User: The target is a leucine-rich repeat-containing protein from Treponema: MKKNYLLLLFFFISFEIFAENVELKIILQDGIEYTESFDKDSKSITLVSKGNFRLKELTDIQGLEQFENLTNFCMYFFQYKGNYSFLKKIKNLKDLGLIRCGAETLNFLEDLTLLENCELELDFAKENQKSIETIDVNLEKLKYIKKITINNRMSHIPPFVKVKNKPELLLDTTNIKNLNKKDFKYAKQYSVIKSLNPNPQWYFEK

The starting design is a nanobody: QVQLQESGGGLVQPGGSLRLSCAASGTTEKAQYMGWYRQAPGKERELVASIKLSGDPMYAESVEGRFTISRDNVKNTLYLQMNSLKPEDTAMYYCRDMTRFSWGQGTQVTVSS

How does it sit?

Expert: Numbering runs sequentially along each chain, without an antibody scheme. The nanobody lies mainly across target strands. Its Y33 in CDR1 rests on target T46 and V48, and framework L47 on F77. In CDR2, K52 pairs with target E36, while M58 meets V48 and R54. In CDR3, R96 pairs with target E119, M98 lies against Y76, T99 hydrogen-bonds to T46 and N72, and F101 covers C74, L96, G97 and E119.

All structures and outcomes here are computed, with nothing measured in a lab. Each round's substitutions are made in the nanobody and compared with the parent, the best design so far.

User: What do Y33I and M98E do together?

Expert: Y33 rests on target T46 and V48, while M98 contacts Y76 and hydrogen-bonds to it through the backbone. The pair underperforms badly in silico, with no reliable placement on the target. Lost ring surface or a poorly accommodated charge could be responsible.

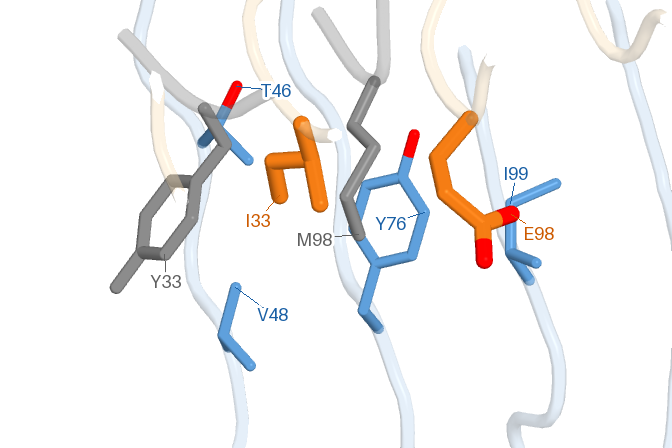
Y33I and M98E near target T46, V48 and Y76, with old side chains gray, new ones orange and target residues blue. Each close-up shows one of several predicted models, with close polar atoms joined by dashes; the text counts only contacts that most of the models share.

User: And M98Y alone?

Expert: This replaces the methionine against target Y76, and is predicted to impair binding severely. No dependable pose emerges, perhaps because a rigid ring cannot fit where a flexible chain does.

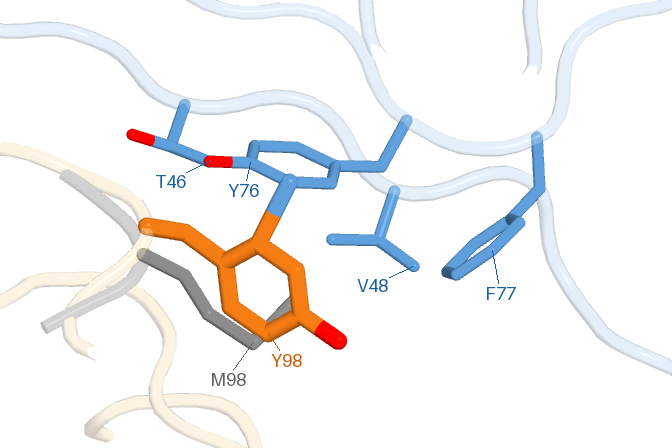
M98Y beside target T46, V48, Y76 and F77.

User: What about F101R?

Expert: F101 covers target C74, L96, G97 and E119. The variant outperforms the parent by a wide margin in silico and replaces it. Arginine lies along target C74, G97 and I99 and forms salt bridges with D95 and E119. It probably suits this patch by offering both a hydrocarbon stem and a positive tip. Elsewhere, nanobody Q32 gains contact with target F38, while T99 loses its bond to N72.

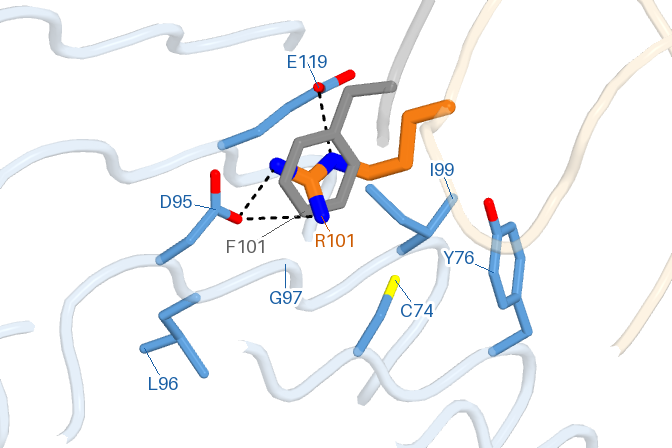
F101R among target C74, D95, G97, I99 and E119.

User: How does K52R fare?

Expert: K52 forms a salt bridge with target E36. The substitution is predicted to impair binding, so lysine stays. Arginine makes the same bridge, leaving the drop unexplained by the contacts.

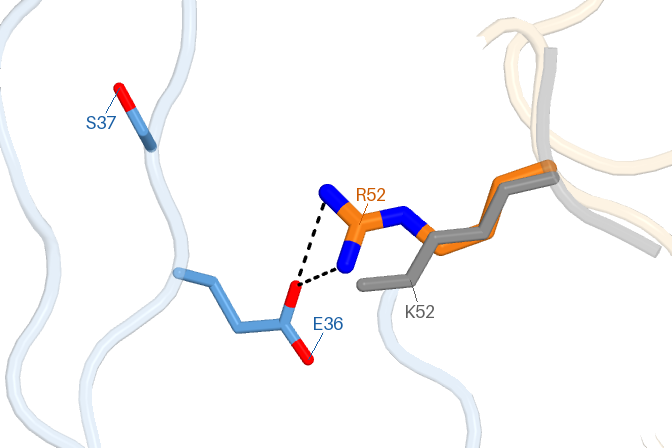
K52R beside target E36 and S37.

User: And M98I?

Expert: In this parent, M98 touches target V48 as well as Y76. Isoleucine underperforms heavily in silico and yields no trustworthy pose. Branching next to the backbone may fit poorly here.

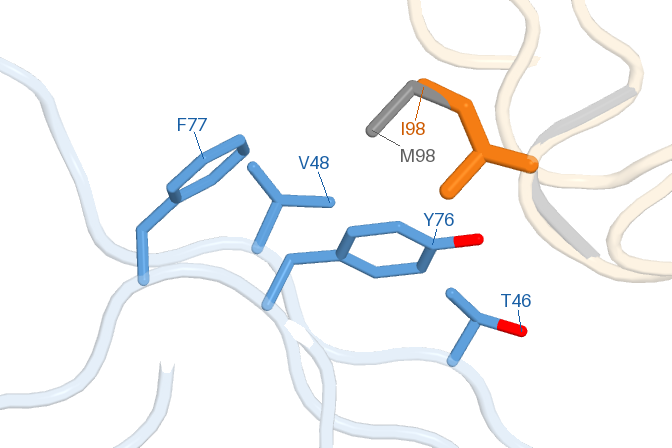
M98I overlaid on the parent's pose, near target T46, V48, Y76 and F77.

User: What happens with M58Q?

Expert: M58 now leans on target loop residues S49 and K50. Glutamine is predicted to improve binding and is carried forward. Its amide hydrogen-bonds to the target backbone at S49 and G51, and it contacts F53. The pose shifts, bringing nanobody L47 and S50 against target F53 and letting Y59 bond to target N52. Exposed loop backbone plausibly favors a polar partner.

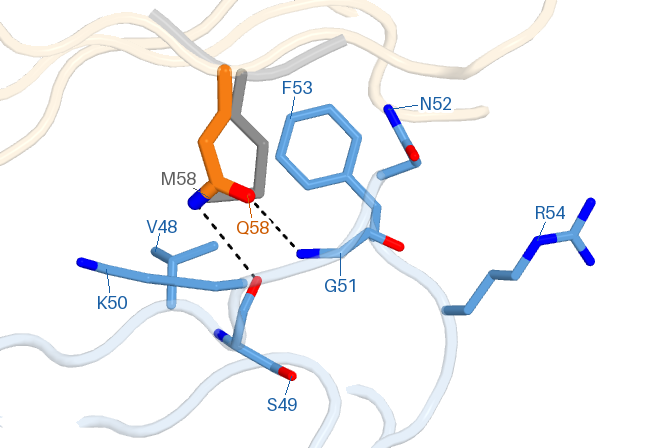
M58Q beside target S49, K50, G51 and F53.

User: What about Y33Q with R101N?

Expert: Y33 sits on target T46 and V48, and R101 bridges to D95 and E119. In silico, the pair falls far below the parent and finds no convincing pose. Short, neutral asparagine cannot make those salt bridges, though either substitution could contribute.

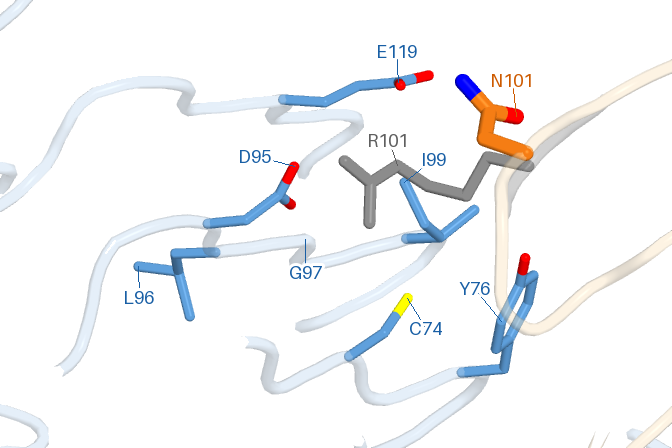
R101N overlaid on the parent's pose, near target C74, D95, I99 and E119.

User: And Q32L with Y33F?

Expert: Q32 contacts target F38 and bonds to the backbone of S44 and T46, while Y33 covers T46 and V48. A large impairment of binding is predicted. F33 keeps its contacts, but L32 only grazes the target, and the shifted pose loses nanobody L47 and S50's contacts with target F53 and Q58's bond to S49. Losing the amide is a plausible cause, though it is not isolated.

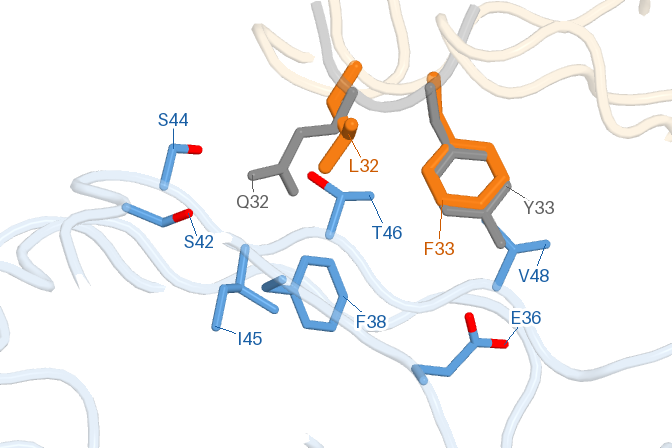
Q32L and Y33F near target F38, S44, T46 and V48.

User: How does M98L compare?

Expert: M98 has its side-chain contact and backbone bond with target Y76. Leucine underperforms in silico, so methionine stays. Both interactions survive, but the pose moves and the contacts with target F53 and S49 loosen as before. A branched side chain may seat the nanobody differently.

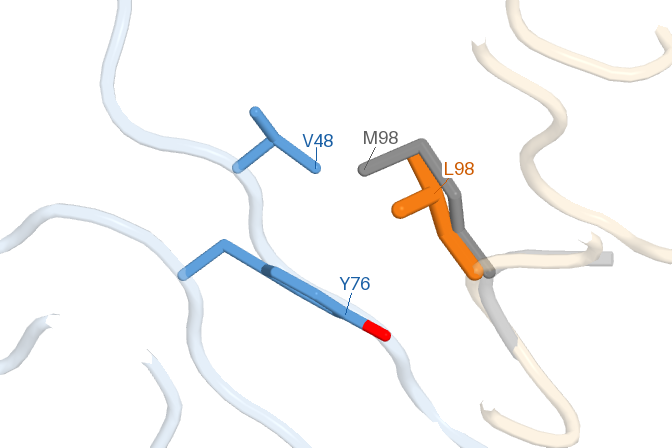
M98L beside target V48 and Y76.

User: What about Y33F with M98F?

Expert: The old residues lie on target T46 and V48, and on Y76, respectively. This pair is predicted to impair binding sharply. Those contacts persist and F98 also reaches V48, but the nanobody shifts, losing contacts with target F38 and F53. Extra bulk at 98 or the missing hydroxyl at 33 could be the cause.

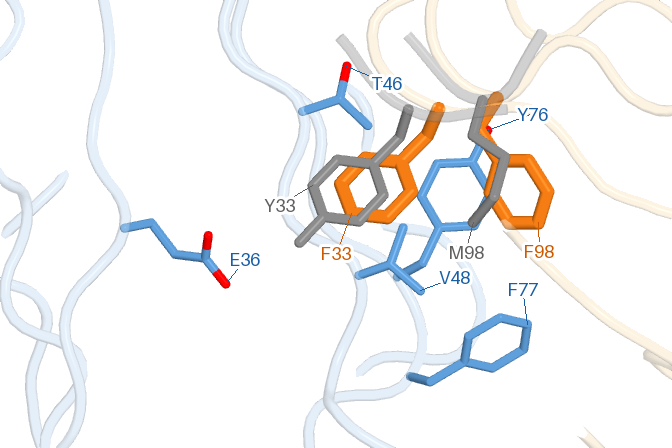
Y33F and M98F near target T46, V48 and Y76.

User: And Y33R with T99S?

Expert: Y33 rests on target T46 and V48, and T99 hydrogen-bonds to T46. The combination outperforms the parent in silico and takes its place. R33 keeps those contacts, adding a salt bridge to target E36 and a bond to the T46 backbone. S99 keeps the T46 bond and restores the backbone bond to N72.

The pose shifts: nanobody E29 pairs with target K43, and Q32 settles against S44 and I45, although its S44 bond and the L47 and S50 contacts with target F53 disappear. The added polar interactions may explain the gain, but neither substitution can take sole credit.

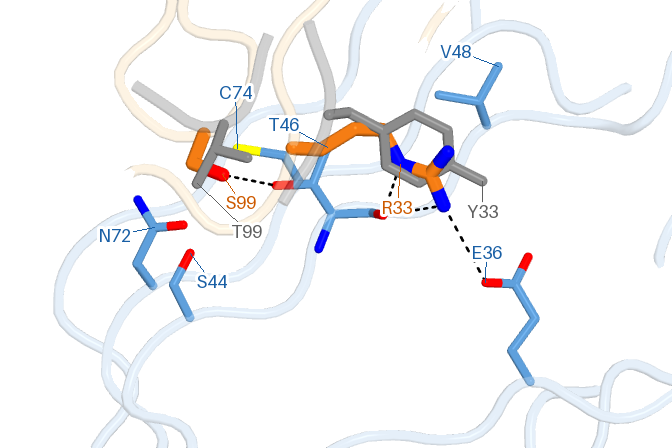
Y33R and T99S near target E36, T46, V48 and N72.

User: What does R96K do?

Expert: By now, nanobody R96 only brushes target Y76, I99 and E119. Predicted binding is essentially unchanged, and the parent stays. Lysine hydrogen-bonds to Y76, apparently with little benefit.

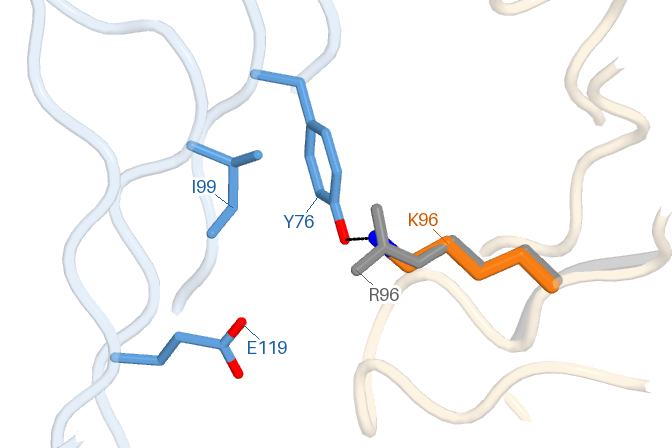
R96K near target Y76, I99 and E119.

User: And M98F with R101F?

Expert: M98 lies against target Y76, and R101 pairs with D95 and E119. The variant underperforms greatly in silico. Both rings make broad contact, but those salt bridges vanish, and the shifted pose breaks nanobody E29's pairing with target K43 even as F53 contacts return. Added nonpolar surface seems a poor trade for charge pairing.

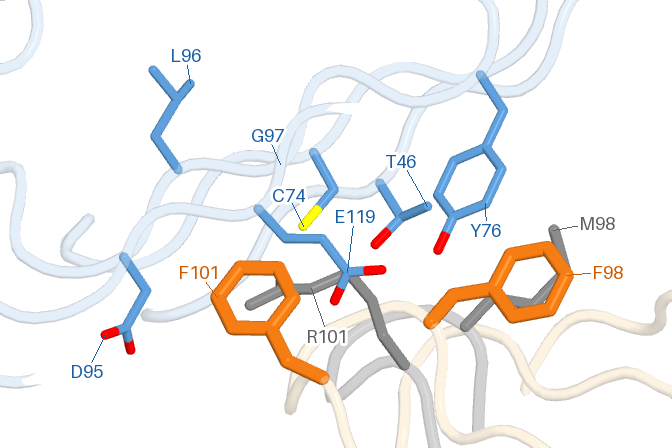
M98F and R101F near target T46, Y76, D95 and E119.

User: How about Q32I?

Expert: Q32 nestles against target F38, S44 and I45 and bonds to the T46 backbone. Isoleucine is predicted to impair binding drastically, with no reliable pose. It lacks the hydrogen-bonding amide, as leucine does, which suggests that group matters.

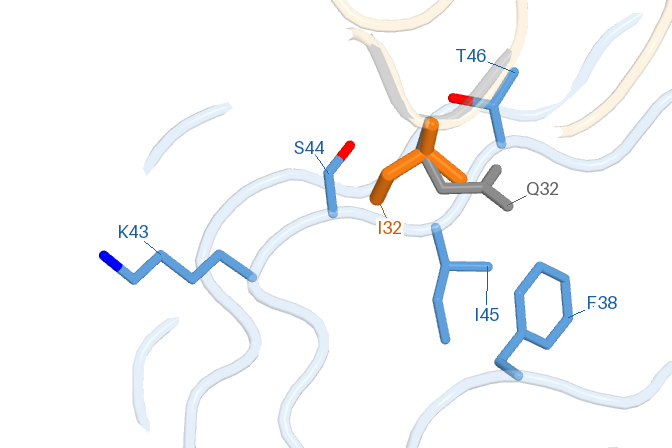
Q32I overlaid on the parent's pose, near target F38, S44, I45 and T46.

User: And M98V?

Expert: This again replaces the methionine on target Y76, and it underperforms by a large margin in silico. Valine keeps the Y76 interactions and nanobody R96 gains a bond there, but S99 loses its bond to target N72. The short, branched side chain may disturb CDR3, though the contacts hardly explain so large a drop.

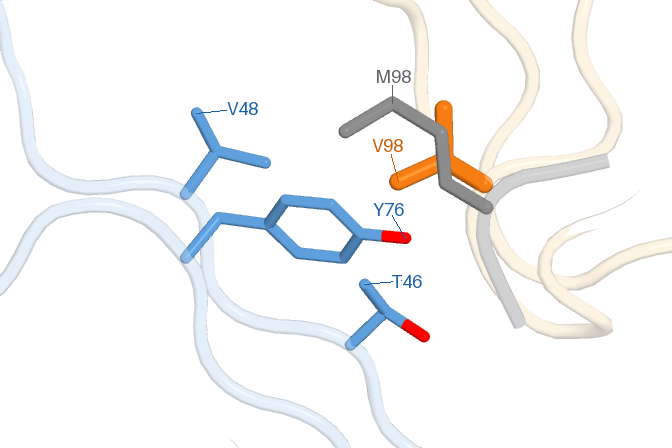
M98V beside target T46, V48 and Y76.

User: What about R101F alone?

Expert: R101 lies along target C74, G97 and I99 and bridges to D95 and E119. Reverting it is predicted to impair binding. Phenylalanine keeps the packing without the salt bridges, supporting a role for charge. Contacts with target F53 return, while nanobody K52 loses S37 and F38, and Q58 loses its bond to V48. The larger drop alongside M98F suggests that substitution carries its own cost.

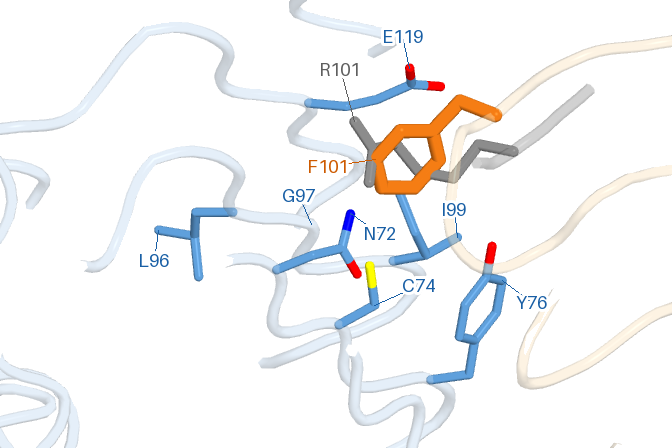
R101F among target C74, G97, I99 and E119.

User: And R96V?

Expert: Nanobody R96 has only glancing contact with target Y76, I99 and E119. Valine performs on a par with the parent in silico and is not carried forward. It makes no lasting target contact, so this position appears to contribute little here.

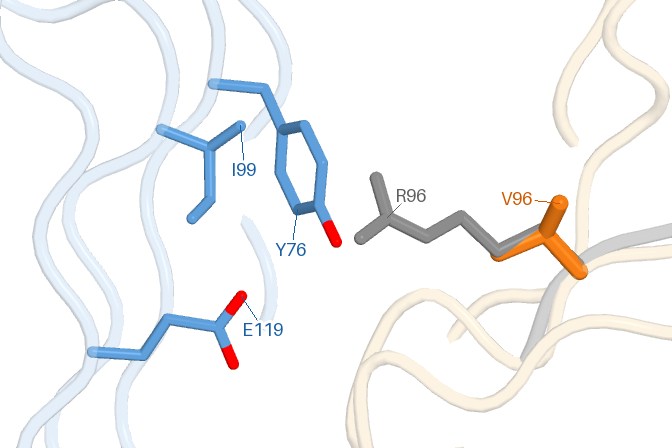
R96V near target Y76, I99 and E119.

User: Which design comes out best?

Expert: The one carrying Y33R, M58Q, T99S and F101R, which far outperforms the start in silico and has a confidently modelled interface: QVQLQESGGGLVQPGGSLRLSCAASGTTEKAQRMGWYRQAPGKERELVASIKLSGDPQYAESVEGRFTISRDNVKNTLYLQMNSLKPEDTAMYYCRDMSRRSWGQGTQVTVSS

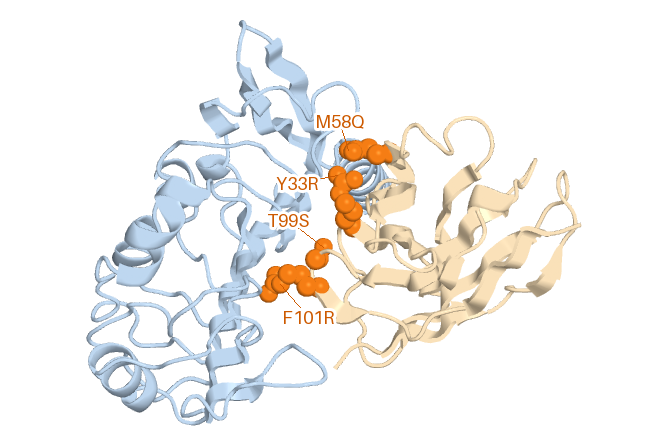
The final complex, with the target pale blue, the nanobody pale orange and side chains that differ from the start as orange spheres.

User: What does this target want from a binder?

Expert: The predictions favor charges matched to the target around a closely fitted nonpolar contact. Nanobody position 101 prefers arginine, reaching target D95 and E119. Target E36 pairs with lysine at 52 and arginine at 33, while target K43 pairs with E29. Glutamines at 32 and 58 bond to target backbone, and serine at 99 bonds to T46 and N72, although R33 and S99 are supported only as a pair.

Against target Y76, position 98 favors flexible, unbranched methionine over every alternative tried, and framework L47 rests on target F77. Position 96 tolerates both lysine and valine. The predictions argue against branched or aromatic residues at 98, aliphatic replacements at 32, arginine at 52 and removing the positive charge at 101.